Interviewer: This site on long-chain-fatty-acid ligase 1 isoform X1, from Malacalcyonacea, mixes a helix rich in lysine and arginine with exposed leucine. How does a nanobody satisfy both charge and grease?

The target, possibly a single domain: MSSDLNLAGICGVGIRNGTLNIIGRKKSIFKLSQGEYVAPDKIENIYIKSPYVAQAFVHGDGLKSCIVGIIVPDEEILMGWATENSLSKTFNELCHNEHVKDMILKDIVARGKEAKLASFEQVKNIKLHSELFSVENGLLTPTLKSKRLTVQKRFAKELHQLLI

The starting nanobody: QVQLVESGGGLVQSGDSLRLSCTASGRTSGIFSMGWYRQAPGKRRELVADIITDSDIIYADSVKGRFTISRDNTKDTVYLQMNSLKPEDTAVYYCNALNEADDEEYWGKGTQVTVSS

A model of the two together, with the target as the first chain:
């Protein structure tokens, strides 16, 4: 009974521009079908270094060989990008645009390469989501950490579709 | 902190119906979702159905159209109506709940469903 990681205790938060809270007794780690271990908090903290990313949630399934993500884009940055690219779209419409998704995916993969993430530690696909995770909508703890099981259940259909 | 008690299992014949129920007790105010999983001998536990709200329900493909999940939040109870049962539905059925307050899953002890041909 000694395999838990709860004694490490400390992790950062995946909220860009937010208060950094280092609270945690356990880290979420999952195992992919090929036996590789993935620490989603590590990957999320790397991806929020992208200027386009306000929040990142990384998910994997033990029956799959890859991981996927939910990205809440930074609204101000993305709307600025849209203006520079002559796109007259709302933030929500941009979050459903495949070219916007591909641009952000490319950028976060670049952040992962800079941080030397292995190929199995990089998301293969993402969904853009226009609403921030918050304490108010039940997706964050009061210490601003993602409620991973709650998020997974809330987005179960989307995550399943991404992992096909 | 949350206890789940299943009932309604049994031995039935192919084509029959059964209704499972599961009642949660303890710290139930934060229960976000309730659902049913099943495990046949020698197989992995698999999702059967999960419900958050009446409009947010997931079914396994193998049970769509035959099984119906419903939830009574005033009694902290989830039901699984199983129609047109097949021998392949034979398994131990486990109740599951996710409590969003602690972001933890809770499991019942399971109830046996056996469908004979």
């Amino acid at each position: 009974m000694s395999s838990d990681l709860n004694l490490a205790g400390i992790c950062g938060v995946g909220i860009r521009n937010g208060t950094l809270n280092i609270i945690g007794r356990k880290k979420s780690i999952f195992k992919l079908s090929q036996g590789e271990y993935v620490a989603p908090d590590k990957i999320e903290n790397i991806y929020i270094k992208s200027p386009y990313v306000a929040q990142a949630f990384v998910h994997g399934d033990g029956l799959k060989s890859c991981i996927v993500g939910i990205i809440v884009p930074d609204e101000e940055i993305l709307m600025g990008w849209a203006t520079e690219n002559s796109l007259s779209k709302t933030f929500n419409e941009l979050c459903h645009n495949e070219h916007v998704k591909d641009m952000i995916l490319k950028d976060i993969v670049a952040r992962g390469k800079e941080a030397k993430l292995a190929s199995f530690e990089q998301v293969k696909n993402i969904k853009l989501h226009s609403e921030l995770f918050s304490v108010e909508n039940g997706l964050l703890t009061p210490t601003l950490k993602s409620k991973r099981l709650t998020v997974q259940k809330r987005f179960a259909k989307e995550l399943h579709q991404l992992l096909i | 902190q949350v206890q789940l008690v299943e009932s309604g299992g049994g031995l039935v014949q192919s084509g029959d119906s059964l209704r499972l129920s599961c009642t949660a007790s303890g710290r139930t105010s934060g229960i976000f979702s309730m659902g049913w999983y099943r495990q046949a001998p020698g197989k992995r536990r698999e999702l059967v159905a999960d419900i958050i709200t009446d409009s947010d329900i997931i079914y396994a493909d193998s049970v769509k159209g035959r099984f119906t999940i419903s939830r009574d939040n005033t009694k902290d109870t989830v039901y699984l109506q199983m129609n047109s049962l097949k021998p392949e539905d034979t398994a131990v059925y486990y109740c599951n709940a996710l409590n969003e307050a602690d972001d933890e899953e809770y499991w019942g002890k399971g109830t046996q469903v056996t469908v004979s041909s």

Designer: We can ask that residue by residue, numbering sequentially along each chain. All structures and outcomes here are computed, not measured.

Interviewer: The binder's D103, in CDR3, lies against target K147 and L149 and hydrogen-bonds to the R148–T150 backbone and to T150 itself. Is D103→Y harmful or helpful?

Designer: Very harmful, apparently: no reliable binding pose is predicted. Aspartate probably caps the start of the target helix, which a bulky ring cannot do.

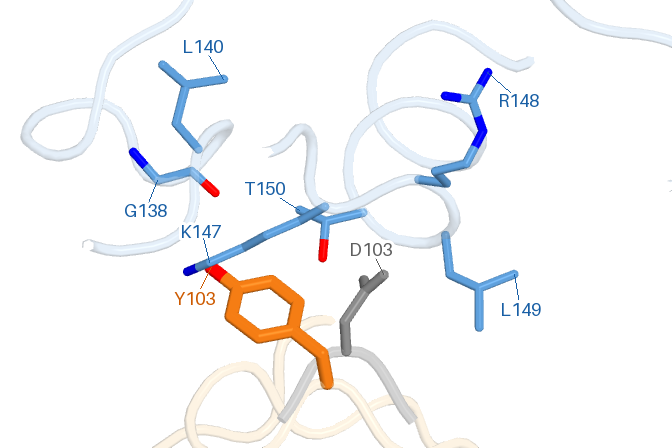
D103→Y overlaid on the earlier pose near target K147–T150, with the old side chain gray, the new one orange and the target blue. These views use one predicted model apiece and draw its polar contacts as dashes; only those that persist from model to model count as bonds in the text.

Interviewer: L98, also in CDR3, touches target L149, T150 and K153. Rate L98→V: helps, hurts, or neutral?

Designer: Helps, in the prediction, and this becomes the working design. Valine keeps L149 and K153, and the pose shifts: binder S33 and D50 now rest against K153, and Y37 hydrogen-bonds to it. The shorter side chain may let them settle around that lysine.

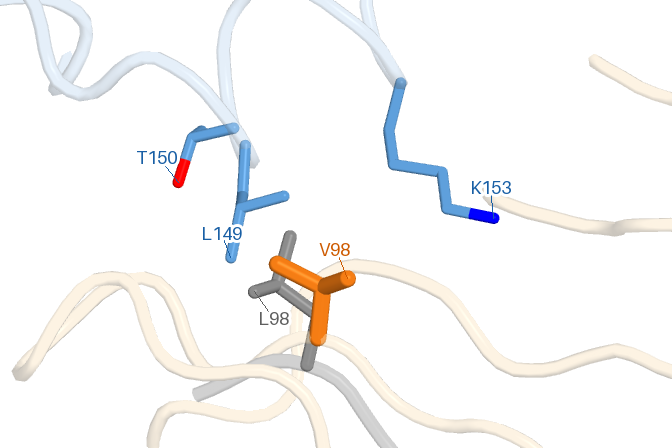
L98→V beside target L149, T150 and K153.

Interviewer: In CDR2, I57 makes a backbone hydrogen bond to target K157. D102 grazes target K27, and D103 holds the helix start. Does I57→L + D102→Q + D103→V leave binding intact?

Designer: No, predicted binding is badly impaired, with no dependable pose. I suspect D103, since valine's side chain cannot hydrogen-bond, but the replacements aren't separated.

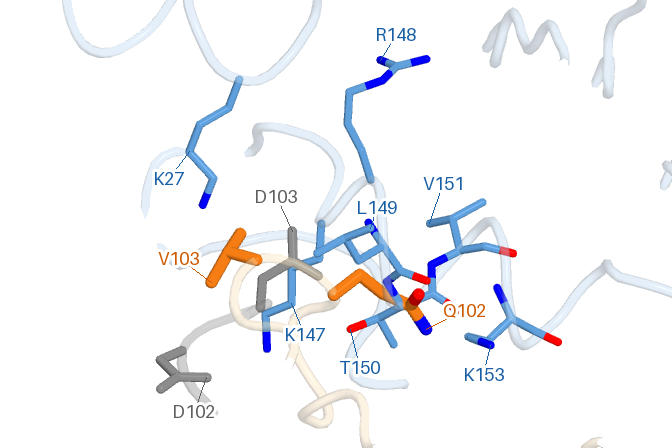
D102→Q and D103→V overlaid on the earlier pose near target K27 and K147–T150.

Interviewer: E100, in CDR3, has a backbone hydrogen bond to target K147. Will E100→A let the binder engage more strongly?

Designer: Yes, more strongly in the model, so it stays. The backbone bond survives, suggesting the glutamate side chain is dispensable. Binder I52 gains contact with K153, while D50 loses its packing there.

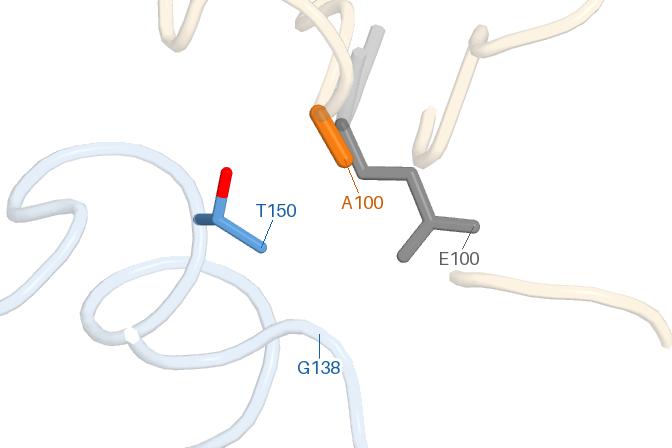
E100→A near target G138 and T150.

Interviewer: A100 keeps that bond, and I58 in CDR2 leans on target K157. Is binding preserved, improved, or reduced following I58→S + A100→L?

Designer: Sharply reduced, by prediction; the complex becomes uncertain. Serine may give up useful nonpolar contact, or leucine may crowd the loop.

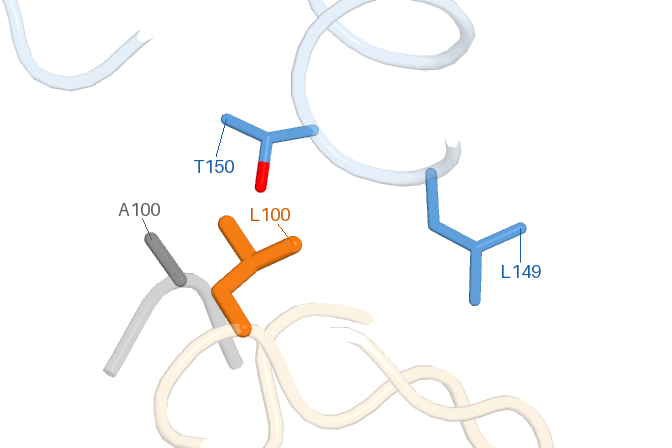
A100→L near target L149 and T150.

Interviewer: Besides holding the helix start, D103 now has a backbone hydrogen bond to target K27. Is D103→Q harmful or helpful?

Designer: Very harmful, apparently, with no credible pose computed. Glutamine can hydrogen-bond, but is probably too long, and lacks the charge.

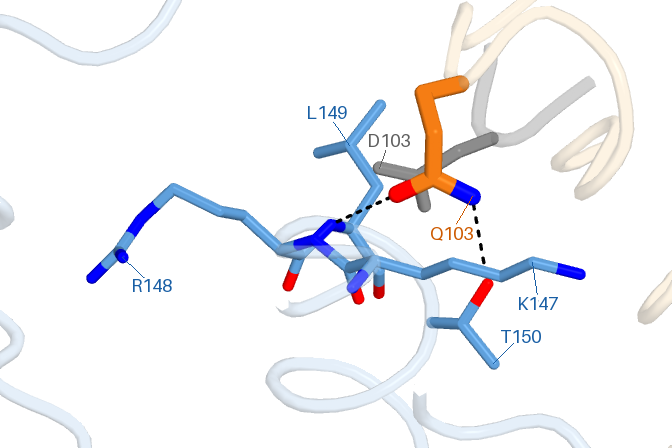
D103→Q beside target K147–T150.

Interviewer: F32, in CDR1, covers target T150, K153 and R154. I57 brushes K157, and I58 rests on it. Rate F32→Y + I57→L + I58→G.

Designer: Hurts greatly: the model finds no convincing placement. An added hydroxyl or the lost side chain at 58 could be responsible, but this mutant can't tell us.

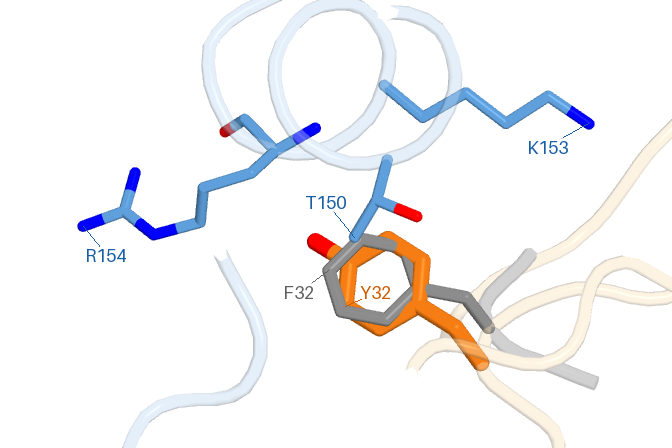
F32→Y beside target T150, K153 and R154.

Interviewer: S33, in CDR1, touches target K153, and D103 still holds the helix start. Does S33→D + D103→G leave binding intact?

Designer: No, it severely impairs predicted binding and leaves the pose unresolved. Glycine removes the presumed cap, which could mask anything aspartate does near K153.

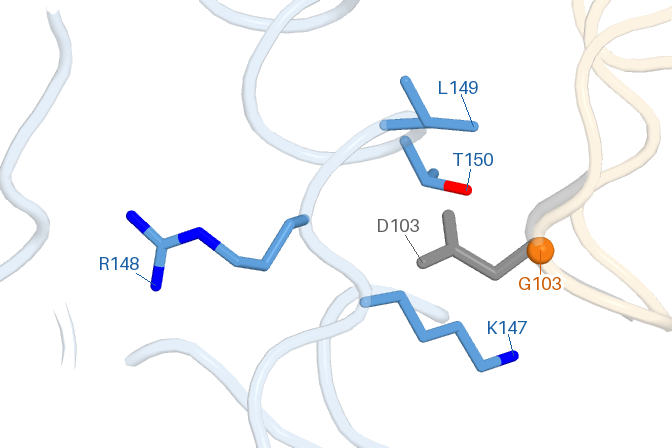
D103→G overlaid on the earlier pose near target K147–T150.

Interviewer: N99, in CDR3, only skims target T150. Will N99→D let the binder engage more strongly?

Designer: No, far less strongly in the prediction, which yields no trustworthy pose. So faint a contact doesn't explain that.

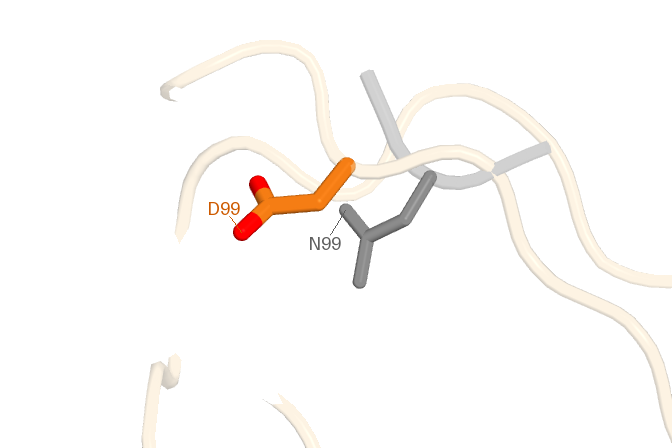
N99→D, with no target residue close enough to draw.

Interviewer: Return to D103 and its bonds to target R148–T150. Is binding preserved, improved, or reduced following D103→N?

Designer: Greatly reduced, computationally, without a settled pose. Asparagine has nearly the same shape, so the site seems to need the carboxylate, whose charge and oxygens suit the exposed backbone NH groups at a helix start.

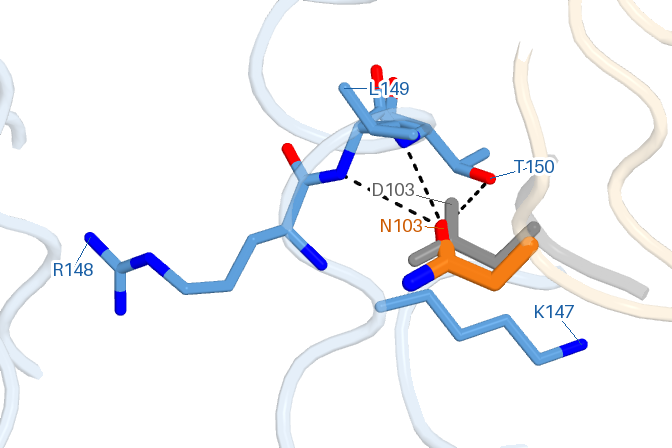
D103→N beside target K147–T150.

Interviewer: F32 still lies across target T150, K153 and R154. Is F32→Y alone harmful or helpful?

Designer: Very harmful, apparently; the predicted docking becomes unreliable. Perhaps the hydroxyl lacks room or a partner. This replacement alone could account for the result of the earlier mutant containing it.

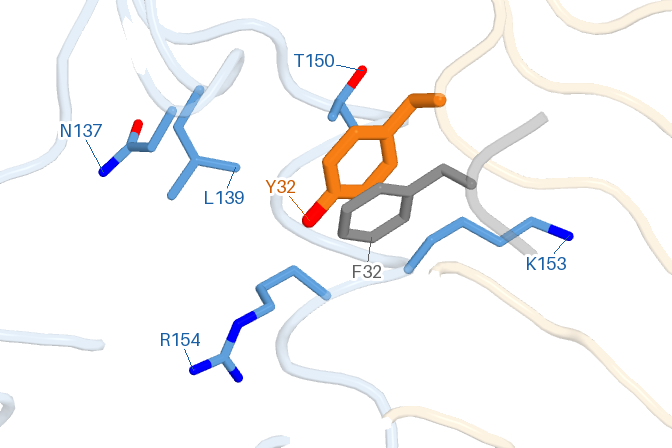
F32→Y among target N137, L139, T150, K153 and R154.

Interviewer: T53, in CDR2, has no lasting target contact, I58 rests on target K157, and E104, in CDR3, forms a salt bridge with target K27. Rate T53→G + I58→L + E104→K.

Designer: Helps, says the model, and all three enter the working design. G53 stays out of contact, L58 lightly meets A156 and K157, and K104 grazes L149. With a salt bridge lost, the contacts don't explain the gain, and no single replacement earns the credit.

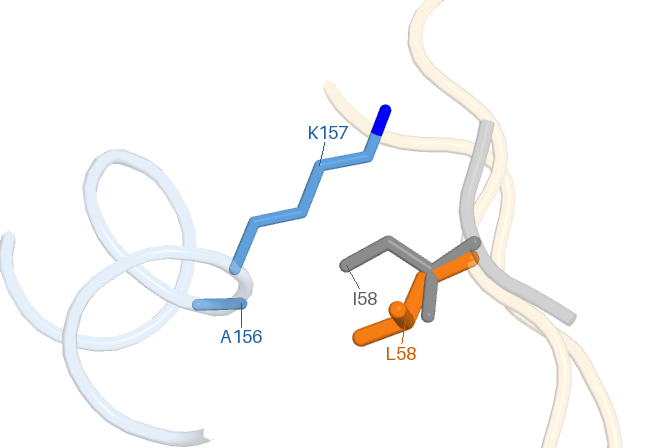
I58→L beside target A156 and K157.

Interviewer: F32 keeps its patch, S33 touches target K153, and N96 in CDR3 just reaches that lysine. Does F32→H + S33→V + N96→D leave binding intact?

Designer: No, predicted binding suffers heavily, and no clear pose emerges. A polar ring at 32 or crowding around K153 might be the cause.

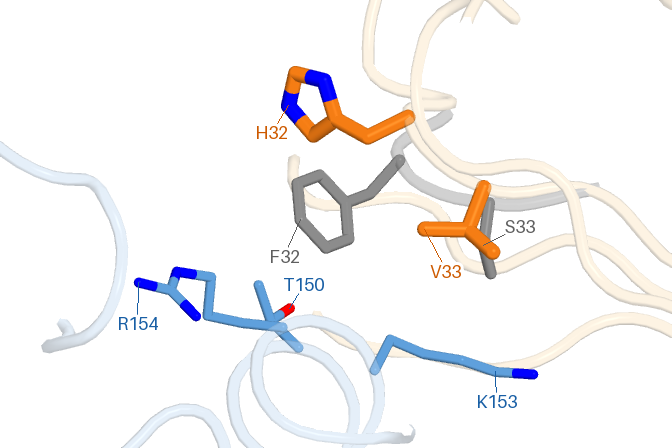
F32→H and S33→V overlaid on the earlier pose near target T150, K153 and R154.

Interviewer: Again F32, on target T150, K153 and R154. Will F32→L let the binder engage more strongly?

Designer: No, about as strongly in the model, so phenylalanine stays. Leucine keeps T150 and K153 but loses R154. Elsewhere, binder L58 gains target H160, and binder R44 approaches the like-charged target K31. Nonpolar character seems to matter more than aromaticity at 32.

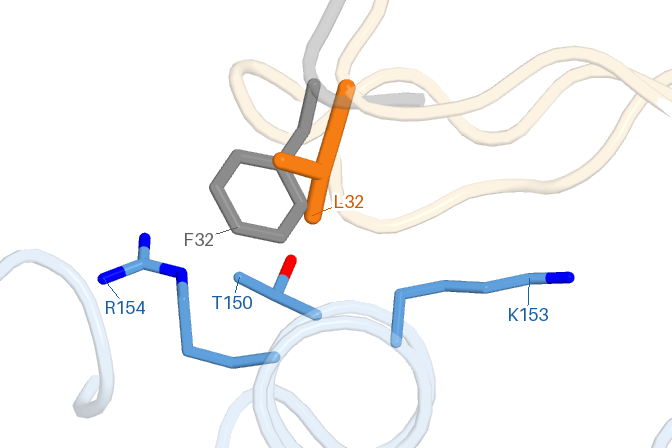
F32→L beside target T150, K153 and R154.

Interviewer: D54, in CDR2, makes no persistent target contact. Is binding preserved, improved, or reduced following D54→P?

Designer: Preserved, by prediction, and the working design is unchanged. Proline makes no steady contact either, and the loop presumably accommodates it.

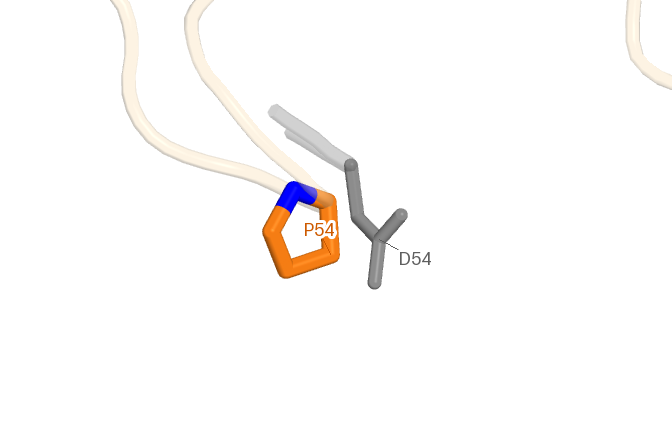
D54→P, with no target residue close enough to draw.

Interviewer: Neither N99 nor D102 now touches the target consistently. Is N99→D + D102→E harmful or helpful?

Designer: Helpful, apparently, in the model, and both are kept. D99 skims T150 and E102 stays clear, while binder L58 settles against target A156 and H160, and binder E105 against L149. The effect may be indirect. N99→D alone fares badly earlier, so E102 or the intervening replacements, perhaps nearby K104, may alter what the loop tolerates.

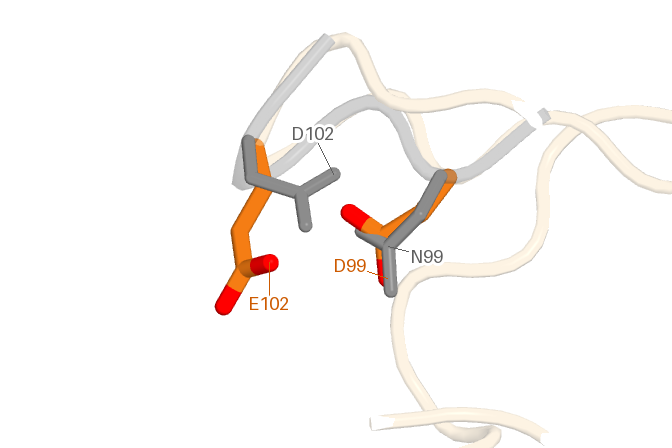
N99→D and D102→E, with no target residue close enough to draw.

Interviewer: I52, in CDR2, lies against target K153, and D103 holds the helix start. Rate I52→D + D103→A.

Designer: Hurts badly, with no secure pose predicted. That fits every other loss of D103, so aspartate at 52 can't be judged separately.

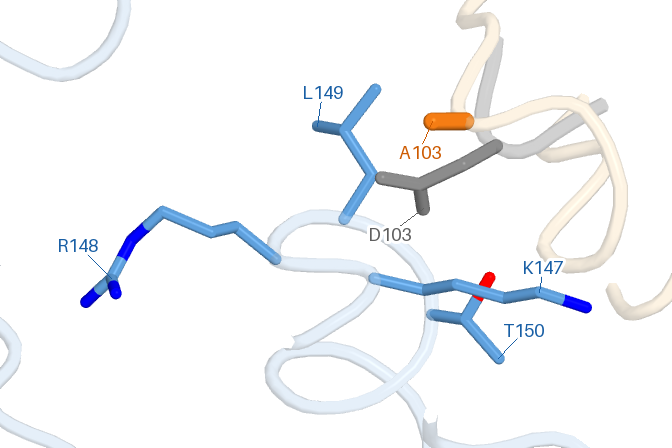
D103→A overlaid on the earlier pose near target K147–T150.

Interviewer: Which design comes out best overall?

Designer: The one carrying T53→G + I58→L + L98→V + N99→D + E100→A + D102→E + E104→K. Its modelled interface is confident, and it is predicted to bind far better than the start.

Its sequence: QVQLVESGGGLVQSGDSLRLSCTASGRTSGIFSMGWYRQAPGKRRELVADIIGDSDILYADSVKGRFTISRDNTKDTVYLQMNSLKPEDTAVYYCNAVDAAEDKEYWGKGTQVTVSS

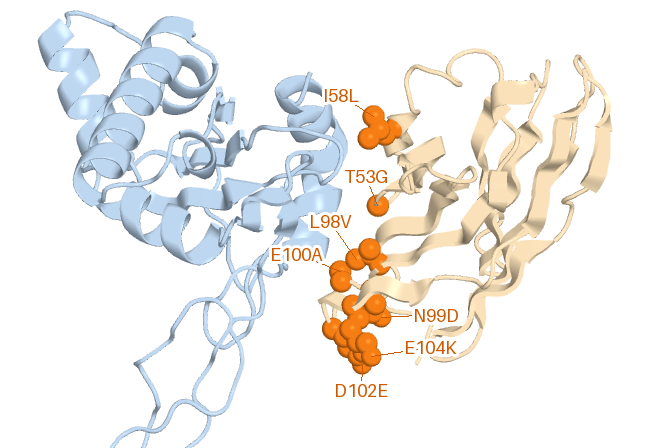
The final complex, target pale blue and binder pale orange, with side chains that differ from the start as orange spheres.

Interviewer: What does this target want from a binder?

Designer: The predictions favor aspartate at binder position 103, bonded to the start of the target helix at R148–T150. They favor surrounding target K153 with a salt bridge from D50, a hydrogen bond from Y37, and contact from S33, I52 and a compact V98. Position 32 suits a nonpolar side chain, phenylalanine or leucine.

Around that core, A100 and I57 make backbone bonds to target K147 and K157, L58 covers A156 and H160, and framework R44 meets G62 and L63. The predictions argue against replacing D103, even with asparagine, against tyrosine at 32, and against assuming that an added acid will suit a basic site, since aspartate at 99 appears to depend on its context.